A tryptophan flanked by two arginines marks this site on an ASCH domain-containing protein from Clupeocephala.

Target sequence: MMLLCSMAVQMWCLSFRQPYAGLVLDGVKTVESRWRPLLAPLENRTLAVHIAWRDWEGEEWRAALGGAWGLSAARVQELLESGERFGRGVVAGLVDVGGTWQCPASLPEAELAELQRSAVLIGLEQKHLTRLSNPRWLKGPLKAPGGRDLWTVEIPAELFP

Starting 63-residue minibinder: QEELFDRDGGSFASLIERFLRHLERNYERIRQFFARNPGDDEAIREFLKELFLEFLDDVEYYQ

Computed backbone of the complex, before any changes:
């Protein structure tokens, strides 16, 4: 019989600024973007999601949620509040990593708009895009300082949903 | 202090300074690369591209 309280699972973790951490874990953001193919080695693996201390330094997500997503101000506020359920500086959830590919420098406007809607971000041309799926919140927060790019974390088994 | 960061010119100058610091933090890595790959133009191009893309990710997603 395995002792669940004494077990931890080591996995890769990525830090997200708010509101993007919450949007990933609540299933709104299903595409991640980076200039490098950072997540490509993690295809078909589970990634831990860390909520960074800082906010994203833009407001592109407001236009995306209100426009491309058609959400009311009240619904946007609900998403923002949901994303703060565990505070910040914590590993908060898990997401499964799909394929990574490079967004072309030029592509049909409708295709770019759909990718940007899924990423809740603009300016995706030439960035590497990664599909995210099966987001789930941990049972509770795990304090962690965060890190640059990918870093490893040990998550106690009892926190897994 | 907020007034210093409200100007586009200050933000641009700050970005250049952050790039220079990125190069400084990676000085040993850069030095070793050129020692191992003298005159390899294609390898040099790819190395510099990777170094720059790392900086872009840092600015947008980390800093």

The binder's second helix lay against that tryptophan, target W35, and its C-terminal tail reached target R17 and R54. All structures and outcomes here are model predictions, with no experimental testing behind them.

## Candidate 1

R25K, L56Q and D58G changed an arginine near target R148, a leucine against target W35 and an aspartate salt-bridged to R148. Predicted binding was far weaker than for the starting design. No reliable pose emerged, perhaps because a hydrophobic contact and a charge pair went together.

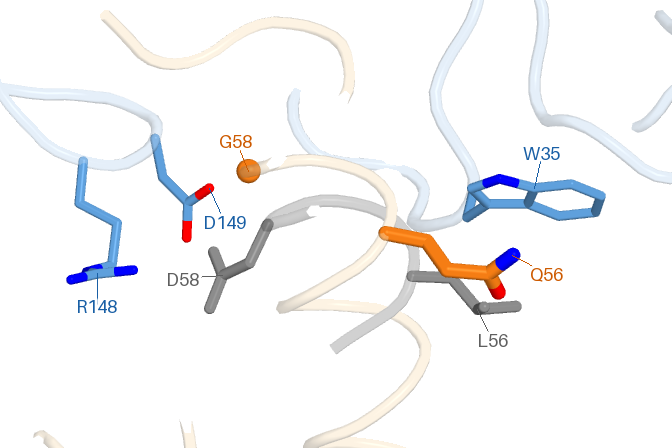
D58G and L56Q (old side chains gray, new orange) with target W35, R148 and D149 (blue). Only one of the repeated predictions is pictured each time, with dashes for its possible hydrogen bonds; some don't hold up in repeat predictions, and the text doesn't count them.

## Candidate 2

E54N, Y62K and Q63S altered a contact with target R36 and two tail residues whose backbones hydrogen-bonded to target R17. The predicted effect was strongly negative, and the binder could not be placed with confidence. Losing an acid and adding a lysine may suit this basic surface poorly.

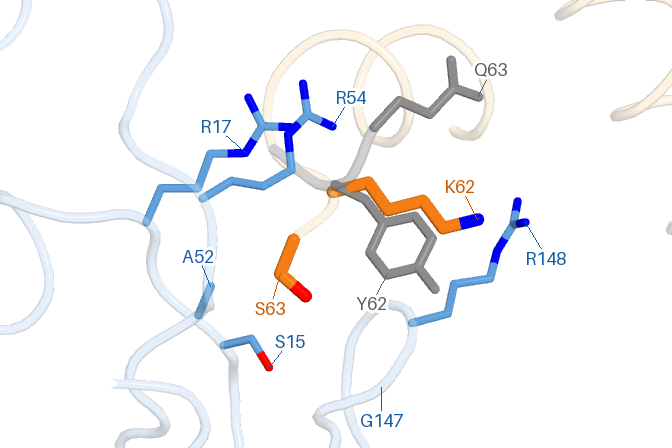
Y62K and Q63S with target R17, R54 and R148.

## Candidate 3

Y27R lay outside the interface, Y61H replaced a tyrosine hydrogen-bonded to target S33 and K127, and Q63P changed the terminal residue bonded to target R17 and R54. Predicted binding was stronger, and this became the incumbent.

In a shifted pose, H61 hydrogen-bonded to target R34 and still rested on target W56. P63 nestled against target S15, A52, G146 and G147, making backbone hydrogen bonds with target W53 and R54. Binder R18 gained a salt bridge to target E57. A stiffer, better-seated tail may explain the gain, though no mutation was tested alone.

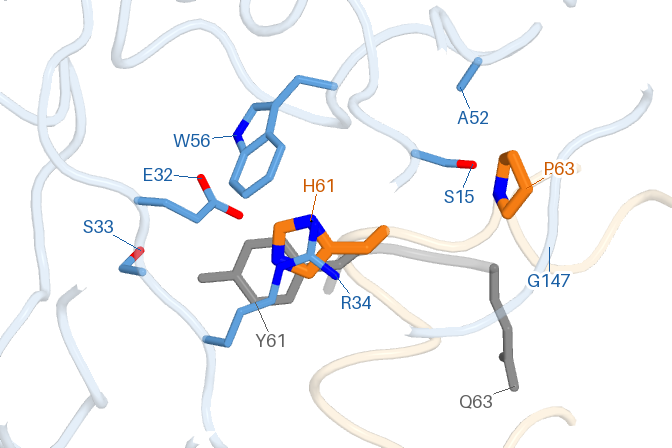
Y61H and Q63P with target S15, S33, R34, A52 and W56.

## Candidate 4

Q1M, L4Q and D6K changed N-terminal loop residues with no lasting target contact. They were predicted to be tolerated, without displacing the incumbent. The replacements also stayed clear of the target, which probably explains the tie.

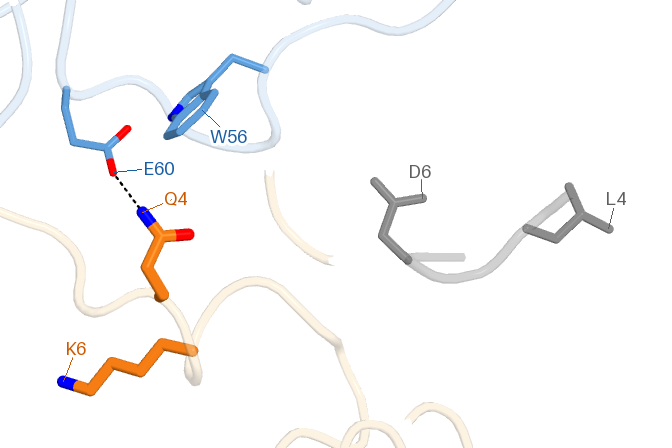
D6K and L4Q with target W56 and E60, the old binder overlaid on the new pose.

## Candidate 5

G10R and D41P changed noncontacting positions, while D58R reversed the charge paired with target R148. The predicted effect was about neutral, so the incumbent stayed. R58 lay against R148 despite their like charges, and R10 grazed target E57. The salt bridge therefore seemed dispensable, unless the other mutations compensated.

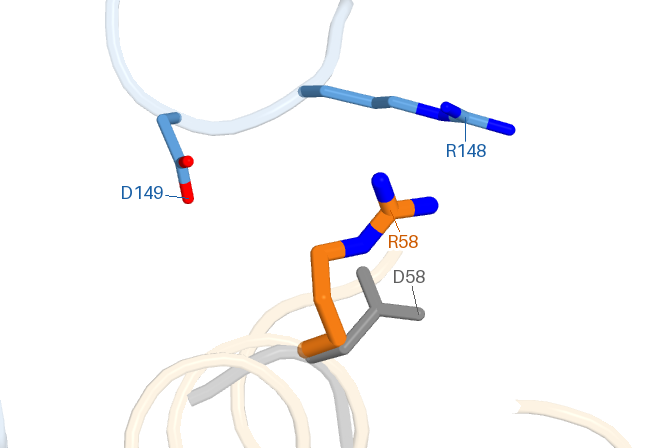
D58R with target R148 and D149.

## Candidate 6

L53K, D58L and E60Q replaced a leucine on target W35 and R36 and the acids paired with target R148 and K127, respectively. The combination was predicted to be highly damaging. Packing persisted, but both salt bridges disappeared, as did position 60's backbone bond to target R17. Since position 58 had accepted arginine, the other two mutations were likelier causes.

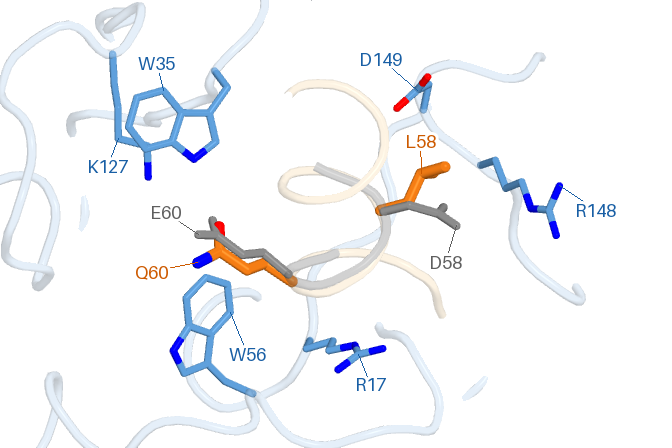
E60Q and D58L with target R17, W56, K127 and R148.

## Candidate 7

D6E, away from the target, accompanied E54D at a contact with target R36 and E60H at the bridge to target K127. Predicted binding was much weaker. H60 still touched target W56 but made no salt bridge. Target R36 paired with binder D54 and E50 instead of D57, so either disruption could have been responsible.

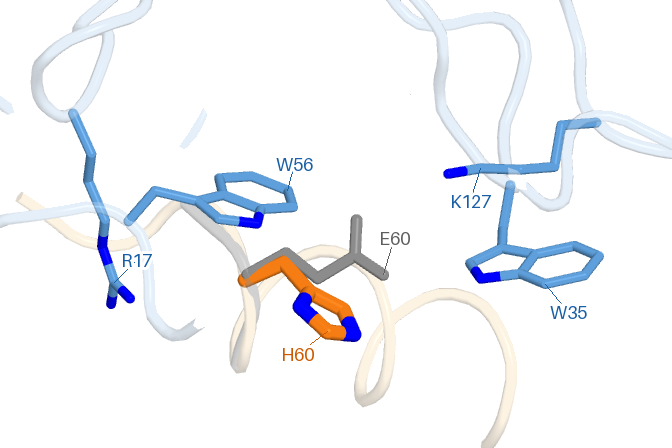
E60H with target R17, W56 and K127.

## Candidate 8

F5D changed a free loop position, E50K a residue against target R36, and E60Q the partner of target K127. A large negative effect was predicted. The pose moved, K50 left the interface, and Q60 hydrogen-bonded to target R17 and the backbone of target E57. Those neutral bonds may have been poor substitutes for a charge pair.

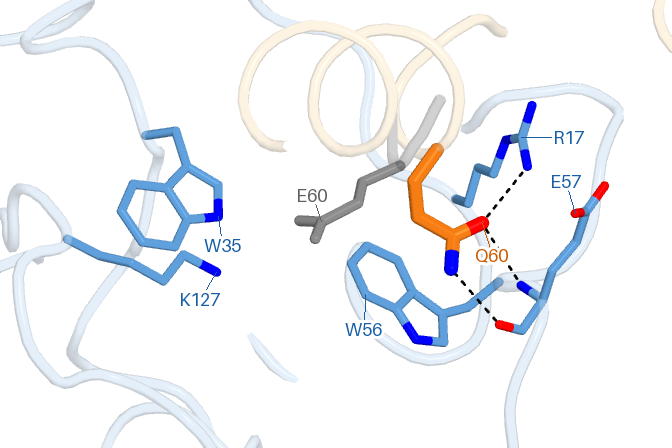
E60Q with target R17, W56, E57 and K127.

## Candidate 9

E60D shortened the acid reaching target K127, Y62F altered the ring on target R148, and P63S replaced the proline bonded to target W53 and R54. Predicted binding was weaker. F62 kept the tyrosine's contacts, but D60 lost the salt bridge and S63 touched only target A52. Aspartate was probably too short, and serine possibly too flexible.

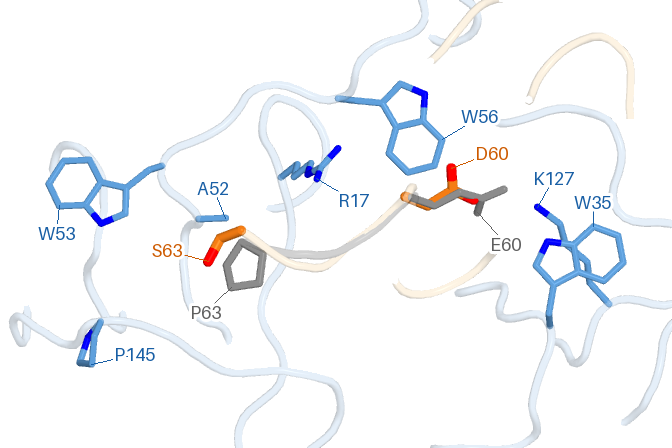
P63S and E60D with target A52, W53, W56 and K127.

## Candidate 10

E50K, D57E and H61M changed a contact with target R36, the aspartate gripping the backbone of target W35 and R36, and the histidine bonded to target R34. Together they were predicted to be severely damaging. Without a dependable pose, contacts could not explain the loss.

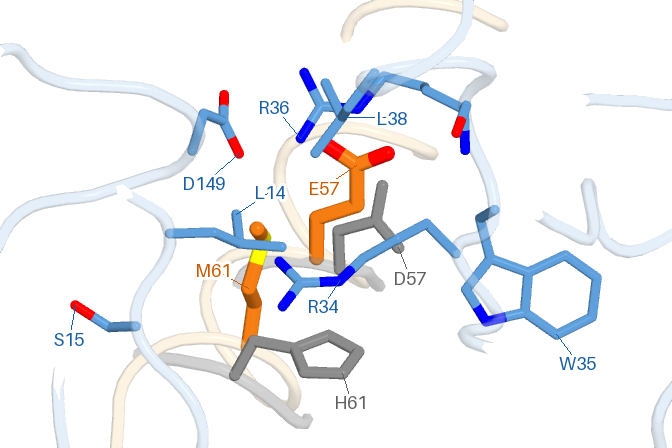
D57E and H61M overlaid on the earlier pose, with target R34, W35 and R36.

## Candidate 11

E3F and D6N fell in the noncontacting loop, while D57E lengthened the acid salt-bridged to target R36. The predicted effect was negative. The glutamate kept its hydrogen bonds to the target backbone but lost both packing and charge pairing with R36. Aspartate's shorter reach apparently let it engage backbone and side chain at once.

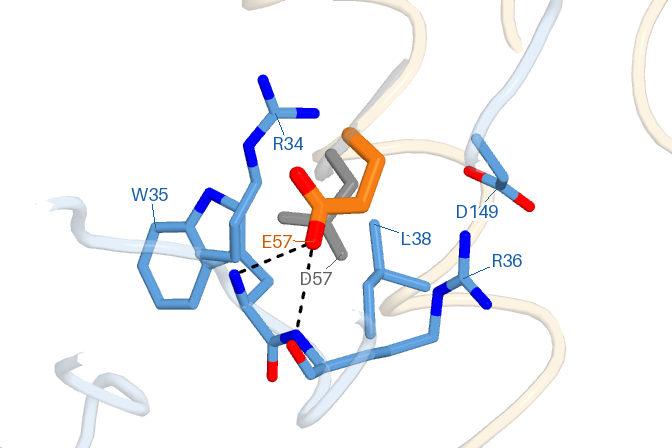
D57E with target R34, W35 and R36.

## Candidate 12

E2D lay off the interface, L53R replaced the leucine on target W35 and R36, and D58E extended the partner of target R148. Far weaker binding was predicted. E58 preserved its bridge, but R53 touched only W35, and binder R18 lost its bridge to target E57. As with lysine earlier, a positive charge at 53 may have been unwelcome beside R36.

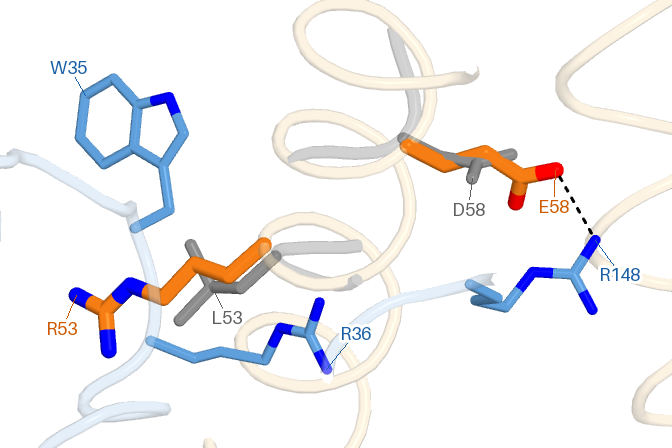
D58E and L53R with target W35, R36 and R148.

## Candidate 13

D6E, in the free loop, came with D57Y and H61W, whose original residues both touched target R34. The predicted effect was sharply negative, with no convincing pose. Tyrosine presumably could not reproduce the aspartate's bonding, and both rings may have crowded the site.

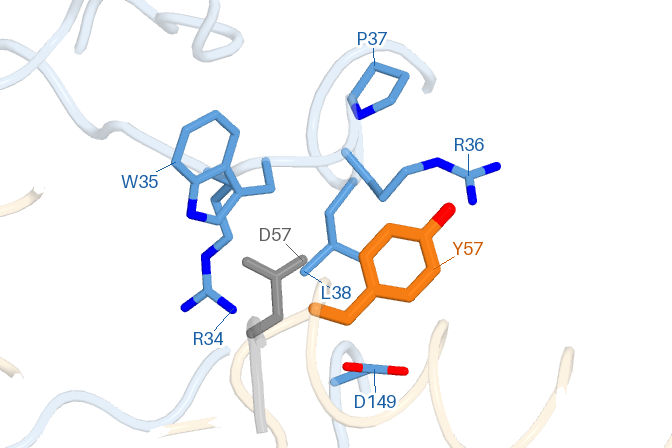
D57Y with target R34, W35 and R36.

## Candidate 14

E2D changed a noncontacting residue, R18E reversed the charge paired with target E57, and L53I reshaped the leucine on target W35. This set was predicted to be very damaging, and the binder's placement became uncertain. Repulsion from target E57 or isoleucine's branching close to the helix backbone could have contributed.

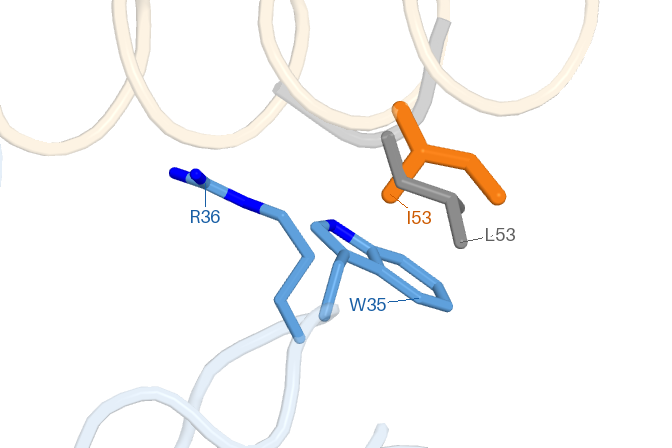
L53I with target W35 and R36.

## Candidate 15

E50W, D57E and H61F replaced two acids against target R36 and the histidine bonded to target R34. Predicted binding was much weaker, and no trustworthy pose resulted. The loss exceeded that of candidate 11, which shared D57E, suggesting an added cost from tryptophan's bulk or phenylalanine's inability to form the histidine's hydrogen bond.

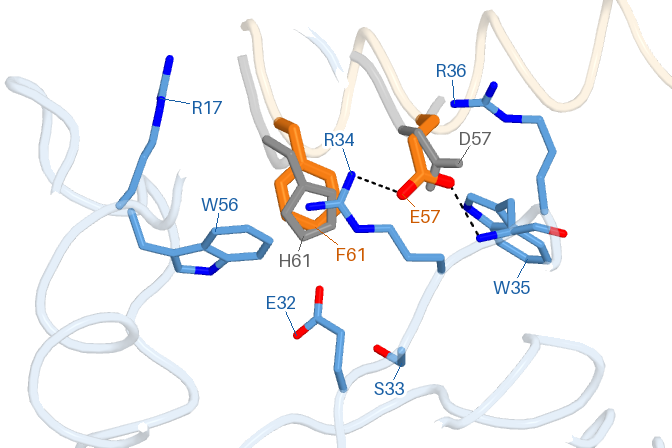
H61F and D57E with target R34, W35, R36 and W56.

## Candidate 16

G10R and H22F changed noncontacting positions in the first helix, and Y62G removed the ring resting on target R148. The combination was predicted to be advantageous and became the incumbent.

The pose shifted, and the G62 backbone hydrogen-bonded to target R54 as well as R17, while P63 left target S15 and A52. Glycine's flexibility may have let the tail settle differently. R10 and F22 made no stable contacts, but their contributions were not separated from glycine's.

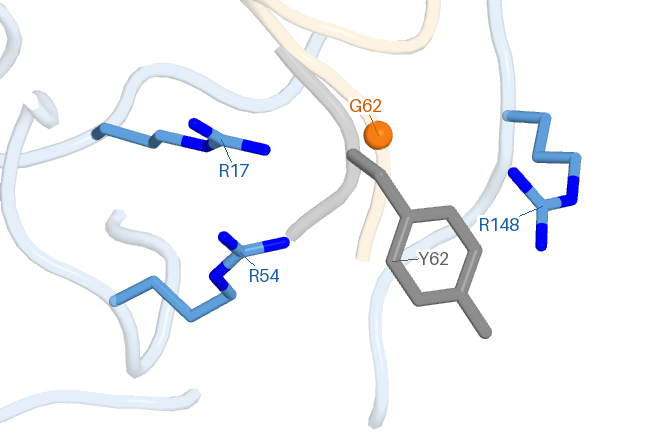
Y62G with target R17, R54 and R148.

## What the predictions favored

Candidate 16 was the best design, carrying G10R, H22F, Y27R, Y61H, Y62G and Q63P. Its modelled interface was confident, and predicted binding was far stronger than at the start.

Final sequence: QEELFDRDGRSFASLIERFLRFLERNRERIRQFFARNPGDDEAIREFLKELFLEFLDDVEHGP

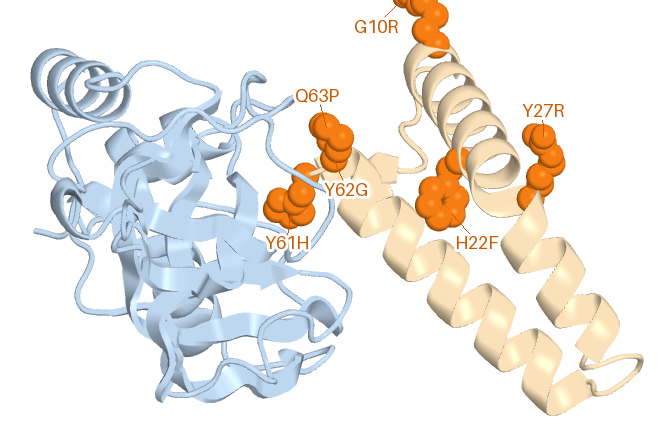
The final complex, with the target pale blue, the binder pale orange and mutated side chains as orange spheres.

The predictions favored acids of the right length: aspartate at binder position 57 for target R36 and the adjoining backbone, and glutamate at 60 for target K127. Binder leucines 53 and 56 covered target W35, and binder R18 paired with target E57. The preferred tail combined histidine at 61, against target R34 and W56, with glycine and proline offering backbone hydrogen bonds to target arginines.

Position 58 and the N-terminal loop appeared more permissive. Although mutations always came in groups, the predictions argued against positive charge at 53, larger residues at 57, a neutral or shorter side chain at 60, and bulky hydrophobic replacements for histidine at 61.